# Shaping a nanobody against an LpdD-like protein

The site on this LpdD-like chaperone-like domain-containing protein poses a mixed chemical problem. Its helices set acidic side chains among hydrophobic ones, while a neighbouring strand offers backbone groups and lysines. A binder must cover the nonpolar surface without leaving buried polar groups unpartnered. Every structure and outcome described here is computed, not measured.

Target sequence: MLFHIHIDTSLIGNDWVFLIRGGRAHIGAVVIAYAHGDKIHCKSLSVPGHREEQLATEMAIYAAHELKQTVTVIMGIHVDHATKQDIQEIIASVHHAMTQEIIRIKAG

Starting nanobody (VHH): QLQLVESGGGLVQAGGSLRLSCTASGSTIVMGWFRQGPGKEREFVAYIFHLSGPAYYADSVKGRFTISRDNAKNTLYLQMNSLKSEDTAVYYCAAIEQTEPSQQVWGKGTRVTVSS

Predicted starting complex, target first:
């Protein structure tokens, strides 16, 4: 099944904001990730009942590690009646889209 | 408090293989390996996420090292093949525990020595 994930990317100074959306998008999670010393820190806020928090957290850590900057991820992804396979495809699509954004950012 | 316990280090000849393990006392968002060679700064080796699953590697180890995790056992593995003398280091397991705020935690390290 082809699933469309869209990422809108913005700068605040040298720090990045990623708005990740798909399906009938409602904001499910917001995560900030940043380095302090030799550690990565995260804080998240999620809408009750949403499963985006873990995926959003993983994407924020990923981007913060790769870009060496503070990152905020705002995620809203909803697919009605999603099967286990659909969920796995969504996770892969989000990861692929974020990887492409990180590559683009590093190139330019 | 999340605890990380590494094992599997030792002495191996160049071209040989070792498998490192790291057991976490609880659930993690991400686990990975770092290493510190003699007189060097700690450097990234590989990490892997719990949910999304893809692994990421430093360029110096791509194609030779494979990271994996067994989420049911909270155990991280690093398969190191085609070892070189420059792979000699103390290897540290690292993880991010989901707390408020989330914290990165380090293991005590396991020593790998690659002899020529």
């Amino acid at each position: 099944m082809l699933f469309h994930i869209h990422i809108d990317t913005s700068l605040i100074g040298n720090d990045w904001v990623f708005l990740i959306r798909g399906g009938r998008a409602h904001i499910g999670a917001v995560v900030i990730a940043y380095a302090h010393g030799d550690k990565i820190h995260c804080k998240s806020l999620s809408v009750p009942g949403h499963r985006e928090e873990q995926l959003a957290t993983e994407m924020a850590i990923y981007a913060a590690h790769e870009l060496k900057q503070t990152v905020t991820v705002i995620m809203g992804i909803h697919v009605d009646h999603a099967t286990k396979q659909d969920i796995q495809e969504i996770i892969a699509s989000v990861h692929h889209a974020m990887t492409q954004e990180i590559i683009r950012i590093k190139a330019g | 408090q999340l605890q990380l316990v590494e094992s599997g280090g030792g002495l191996v000849q160049a071209g040989g293989s070792l498998r490192l393990s790291c057991t976490a006392s609880g659930s993690t968002i991400v686990m990975g390996w770092f290493r510190q060679g003699p007189g060097k700064e700690r450097e990234f080796v590989a990490y892997i996420f719990h949910l999304s699953g893809p692994a990421y590697y430093a360029d110096s180890v791509k194609g030779r090292f494979t990271i994996s995790r067994d989420n049911a056992k909270n155990t991280l593995y690093l398969q190191m093949n085609s070892l070189k003398s420059e792979d000699t280091a103390v290897y540290y397991c690292a993880a991010i525990e989901q707390t408020e705020p989330s914290q990165q935690v380090w293991g005590k390290g396991t020593r790998v020595t690659v002899s020529s």

Residues are numbered sequentially along each chain, not by an antibody scheme. Each design is made from, and compared with, the best so far, called the parent.

## 1. Y47Q

Binder Tyr47 lies against target His65 and hydrogen-bonds to it and to Glu66. With glutamine here the design ranks worse, and the parent stands. No reliable pose emerges, but a flexible amide probably cannot replace the ring's contact with the histidine.

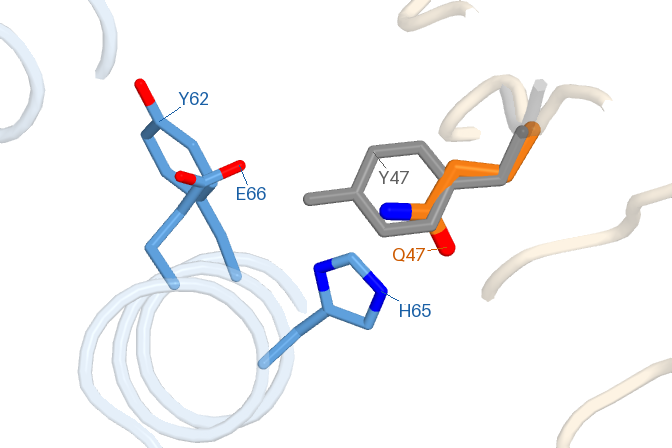
Y47Q, with the old side chain gray, the new one orange, and target Tyr62, His65 and Glu66 blue. Each close-up shows one of several predicted models, with close polar atoms joined by dashes; the discussion ignores those that don't recur across predictions.

## 2. F49Y and S52K

Binder Phe49 rests on the target's helical Glu58, Ile61 and Tyr62, while binder Ser52 hydrogen-bonds to Glu58 through backbone and side chain. The pair of swaps ranks far worse and is dropped. Placement is uncertain; either the added hydroxyl or the long lysine may crowd the helix.

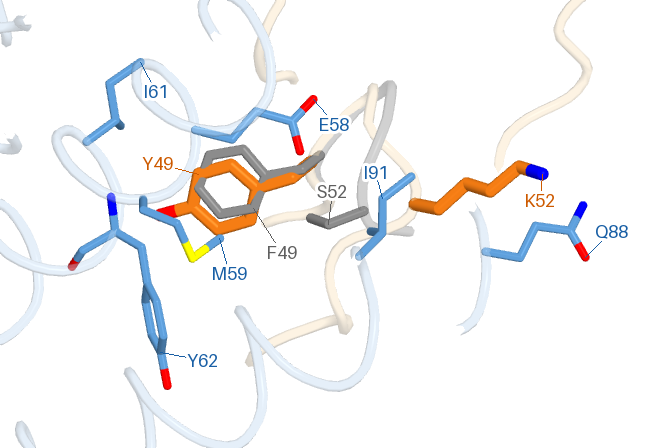
F49Y and S52K overlaid on the parent's pose, near target Glu58, Ile61 and Tyr62.

## 3. Y47N

Asparagine replaces binder Tyr47, the partner of target His65 and Glu66. This design ranks far worse, so tyrosine stays. Its contacts cannot be assigned, though asparagine, shorter than glutamine, plausibly falls further short of the helix.

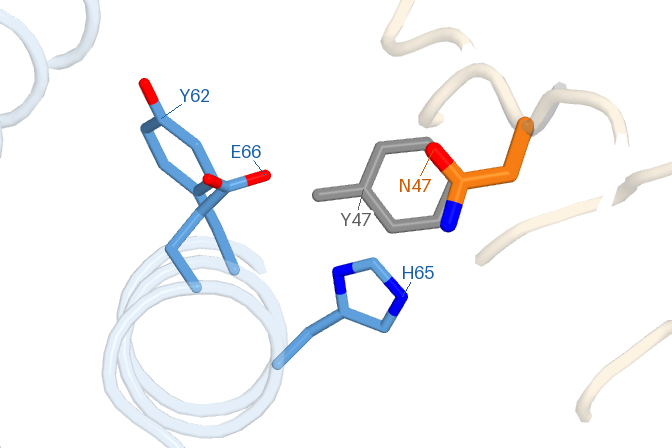
Y47N beside target Tyr62, His65 and Glu66.

## 4. S102G

Binder Ser102 touches target Cys42, and their backbones share a hydrogen bond. Swapping in glycine leaves the ranking about the same, and the parent is retained. The backbone bond survives, suggesting that the serine side chain is dispensable. Nearby, binder Glu100 gains contact with target Lys43 and hydrogen bonds to Ser44.

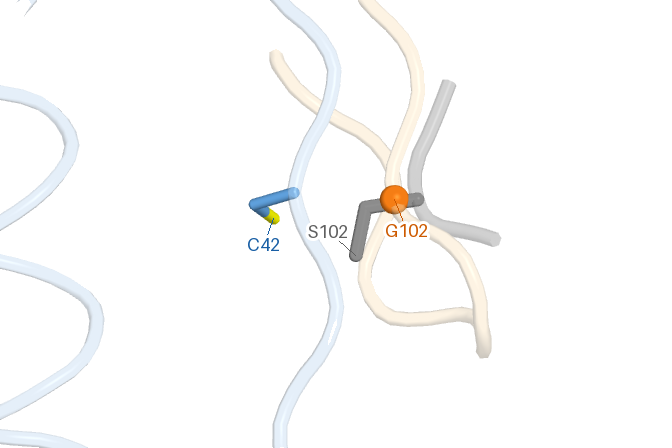
S102G beside target Cys42.

## 5. E100S

In the parent, binder Glu100 only grazes Ser44 on the target strand. The serine design ranks better and becomes the parent. Ser100 hydrogen-bonds to the backbone and side chain of Ser44, probably because a short polar group fits easily against the strand. Elsewhere, binder Trp106 meets target Asp38, and binder Tyr47 loses its bond to Glu66.

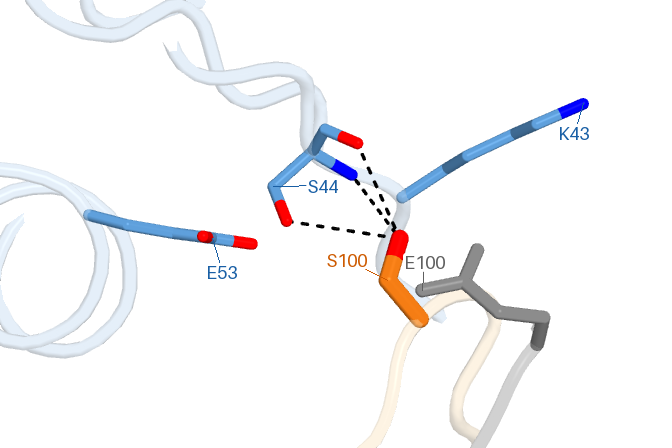
E100S with target Lys43, Ser44 and Glu53.

## 6. F49L and Q104M

Binder Phe49 covers target Glu58, Ile61 and Tyr62; binder Gln104 lies along target Lys39 and Ile40, hydrogen-bonding to the latter's backbone. Changed together, they give a design that ranks far worse and is set aside. The model finds no dependable arrangement. Loss of the ring, the amide or both could be responsible.

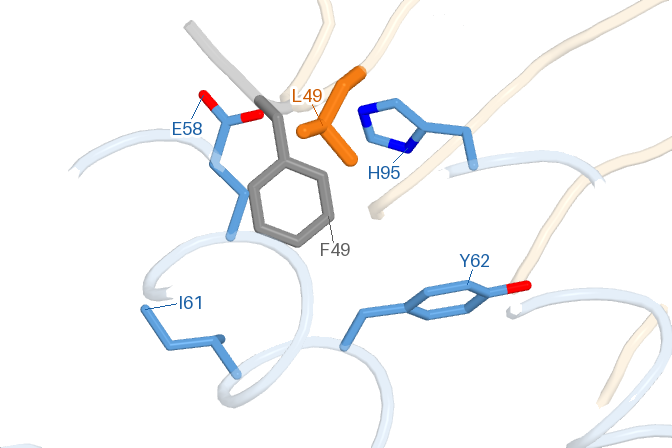
F49L with target Glu58, Ile61, Tyr62 and His95.

## 7. F49W and S52W

Tryptophan replaces both binder Phe49, seated on target Glu58, Ile61 and Tyr62, and binder Ser52, bonded to Glu58. The result ranks far worse, leaving the parent in place. No trustworthy complex is predicted. Two indoles may overfill the space against the helix, although their effects cannot be separated.

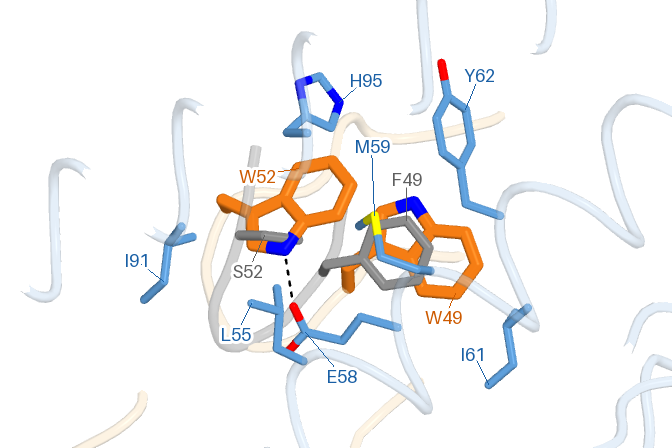
F49W and S52W among target Leu55, Glu58, Met59, Ile61 and Tyr62.

## 8. H50Y and P101Y

Binder His50 brushes target Gln54 and Glu58, and binder Pro101 leans on target Lys43. With tyrosine at both positions the design ranks about level with the parent, and neither swap is kept. Tyr50 remains peripheral, while Tyr101 holds the Lys43 contact and hydrogen-bonds to target His41. Losses may offset this gain: target Asp38 gives up its salt bridge with binder Arg42 and its contact with binder Trp106.

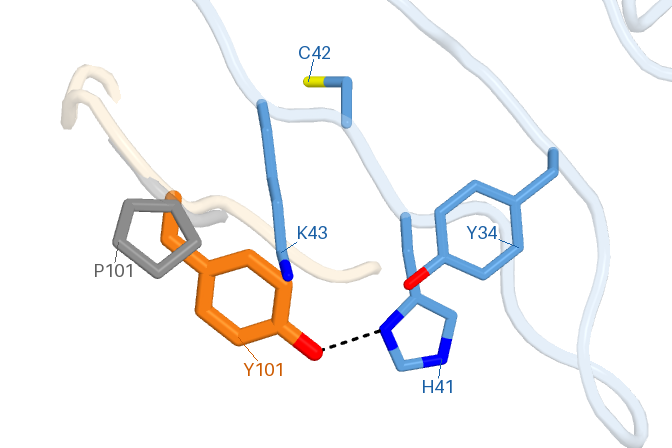
P101Y near target Tyr34, His41, Cys42 and Lys43.

## 9. Y47I

Binder Tyr47 now rests on target His65 without hydrogen bonding. Isoleucine in its place ranks far worse and is discarded. The pose is unresolved, but since both amides also fare poorly, the position seems to need the ring's shape and reach beyond polarity or hydrophobicity alone.

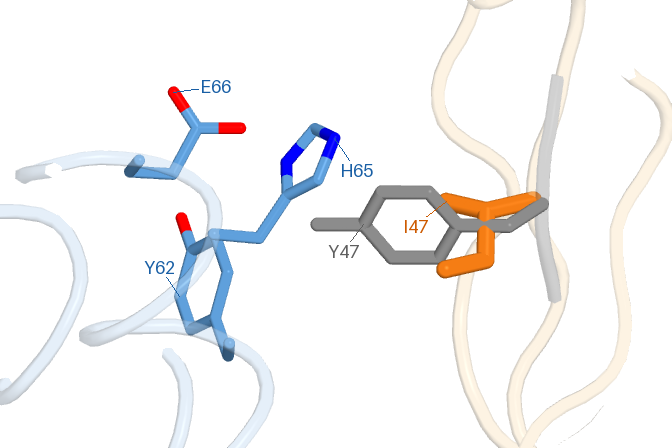
Y47I overlaid on the parent's pose, with target Tyr62, His65 and Glu66.

## 10. F49V

This swap alters only binder Phe49, the ring over target Glu58, Ile61 and Tyr62. Valine ranks far worse, and phenylalanine remains. The binder cannot be placed with confidence; a small branched side chain presumably fails to span this stretch of helix.

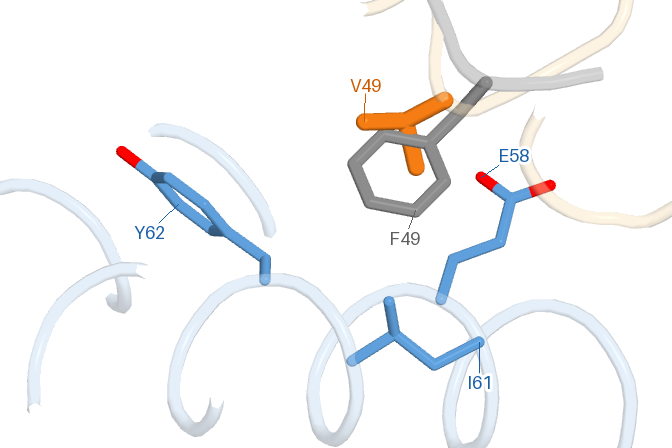
F49V overlaid on the parent's pose, with target Glu58, Ile61 and Tyr62.

## 11. Q104M

Binder Gln104 contacts target Lys39 and Ile40 and bonds to the Ile40 backbone through both its main chain and its side chain. On its own, the methionine swap ranks worse and is not retained. Met104 touches only Lys39, and binder Trp106 leaves target Asp38, so the amide likely helps secure the loop to the strand. The larger drop in design 6 suggests that F49L adds a penalty there.

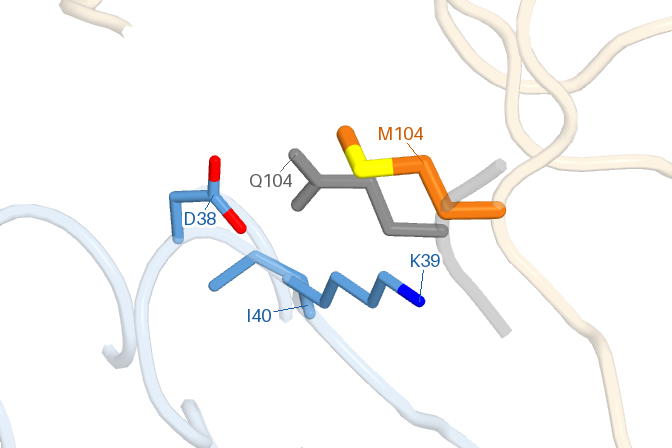
Q104M alongside target Asp38, Lys39 and Ile40.

## 12. S100W

Binder Ser100 hydrogen-bonds to the backbone and hydroxyl of target Ser44. With tryptophan the design ranks far worse, so serine is kept. No clear binding geometry results. The indole removes the serine hydroxyl and is probably too bulky to sit against the strand.

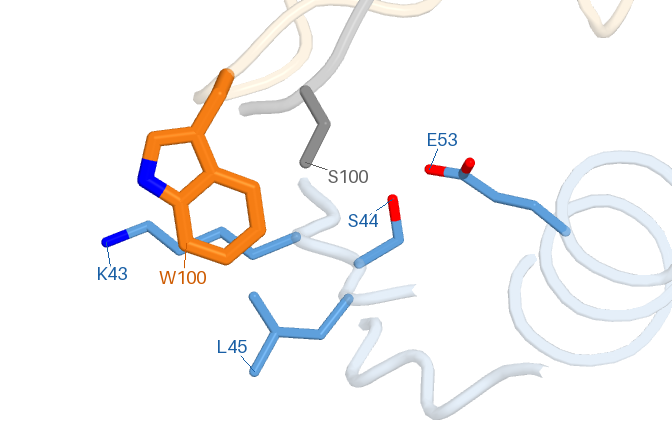
S100W with target Lys43, Ser44, Leu45 and Glu53.

## 13. I29Y

Binder Ile29 sits against target Thr57, Glu58 and Ile61. Tyrosine here ranks far better, and this design takes over as parent. Tyr29 preserves those contacts, extends to target Glu53 and Gln54, and hydrogen-bonds to Glu53. A broad ring with a polar tip appears well matched to this partly acidic helix, outweighing the loss of binder Arg42's salt bridge to Asp38 and binder Gln104's side-chain bond to Ile40.

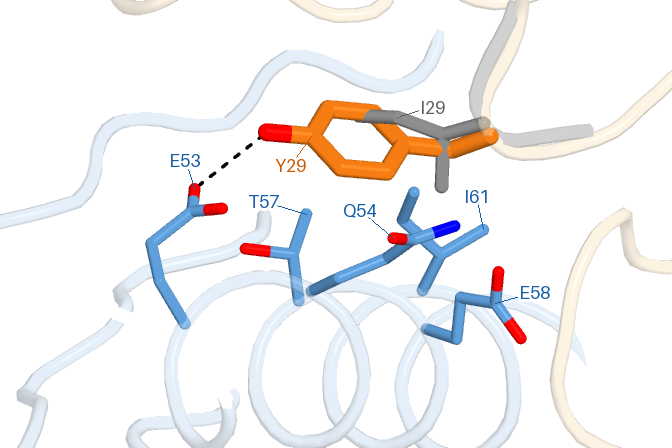
I29Y against target Glu53, Gln54, Thr57, Glu58 and Ile61.

## 14. Y29T

Threonine replaces binder Tyr29, which spans the target helix from Glu53 to Ile61. The design ranks worse, and tyrosine carries forward. Thr29 merely skims target Thr57, Glu58 and Ile61, while contacts also shift around binder His50, Ser100 and Pro101. A hydroxyl apparently needs the ring's length to reach Glu53.

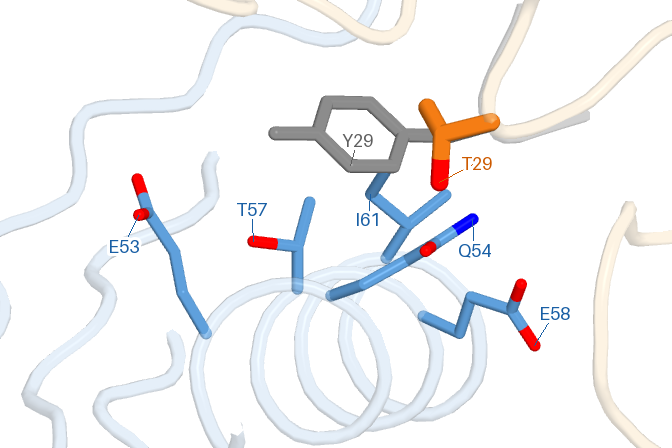
Y29T against target Glu53, Gln54, Thr57, Glu58 and Ile61.

## 15. S102L

Binder Ser102 pairs backbone to backbone with target Cys42. The leucine design ranks far worse, and the parent is unchanged. Its interface cannot be modelled reliably. Because glycine is tolerated, the likeliest explanation is that a large side chain obstructs the close approach of the backbones.

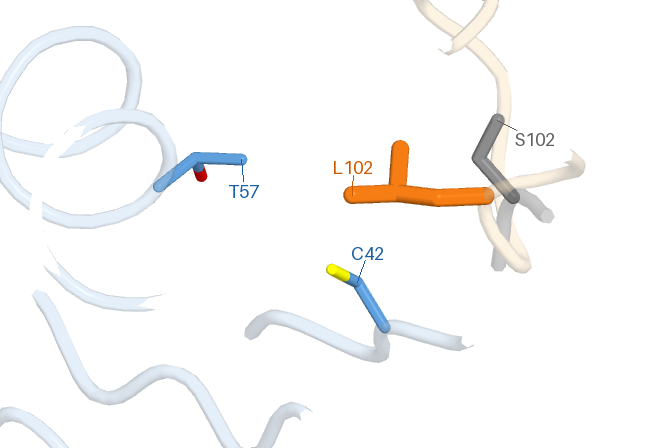
S102L near target Cys42 and Thr57.

## 16. H50T and P101D

Binder His50 makes only glancing contact with target Gln54 and Glu58, and binder Pro101 lies on target Lys43. Together the swaps rank better, and both are kept. The Thr50 backbone hydrogen-bonds to Glu58, and Asp101 stays against Lys43, where opposite charges may help, although no salt bridge is modelled. Binder Gln98 gains a bond to target Gln54, and binder Ser100 now engages the Ser44 backbone through its own. Neither swap can be credited alone.

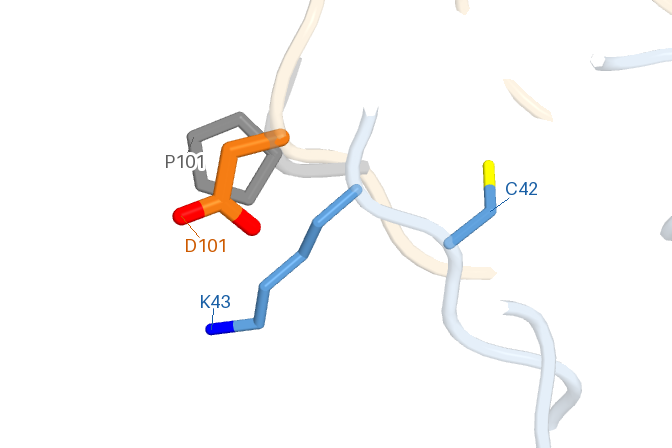
P101D beside target Cys42 and Lys43.

## What the target asks of a binder

The best design overall is design 16, which carries I29Y, H50T, E100S and P101D. It ranks far better than the start, and its interface is predicted with confidence.

Final sequence: QLQLVESGGGLVQAGGSLRLSCTASGSTYVMGWFRQGPGKEREFVAYIFTLSGPAYYADSVKGRFTISRDNAKNTLYLQMNSLKSEDTAVYYCAAIEQTSDSQQVWGKGTRVTVSS

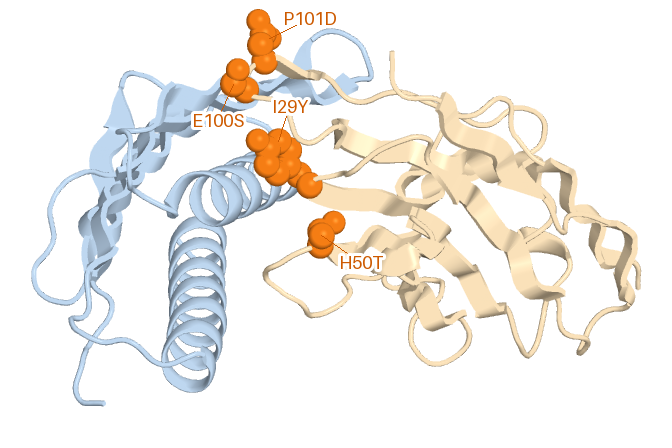
The final complex, with the target pale blue, the binder pale orange, and side chains that differ from the start as orange spheres.

Against the target helices, the predictions favor aromatic binder residues: Tyr29 reaching from Ile61 to Glu53, Phe49 over Glu58, Ile61 and Tyr62, and Tyr47 on His65. Target Glu58 finds hydrogen-bond partners in the backbone of binder residues 50 to 52 and the Ser52 hydroxyl. Binder Leu51, Tyr56 and Ile96 add modelled contacts, though no swap tests them.

Along the target strand, the predictions favor backbone pairing with Ser44, Cys42 and Ile40, supported by a small polar residue at binder position 100, a small one at 102 and glutamine at 104. Positions 50 and 101 appear more permissive, with threonine and aspartate preferred as a pair. For predicted binding, the changes to avoid are removing the rings at 29, 47 or 49, placing bulky hydrophobic groups at 100 or 102, trading the amide at 104 for methionine, and enlarging 49 and 52 together.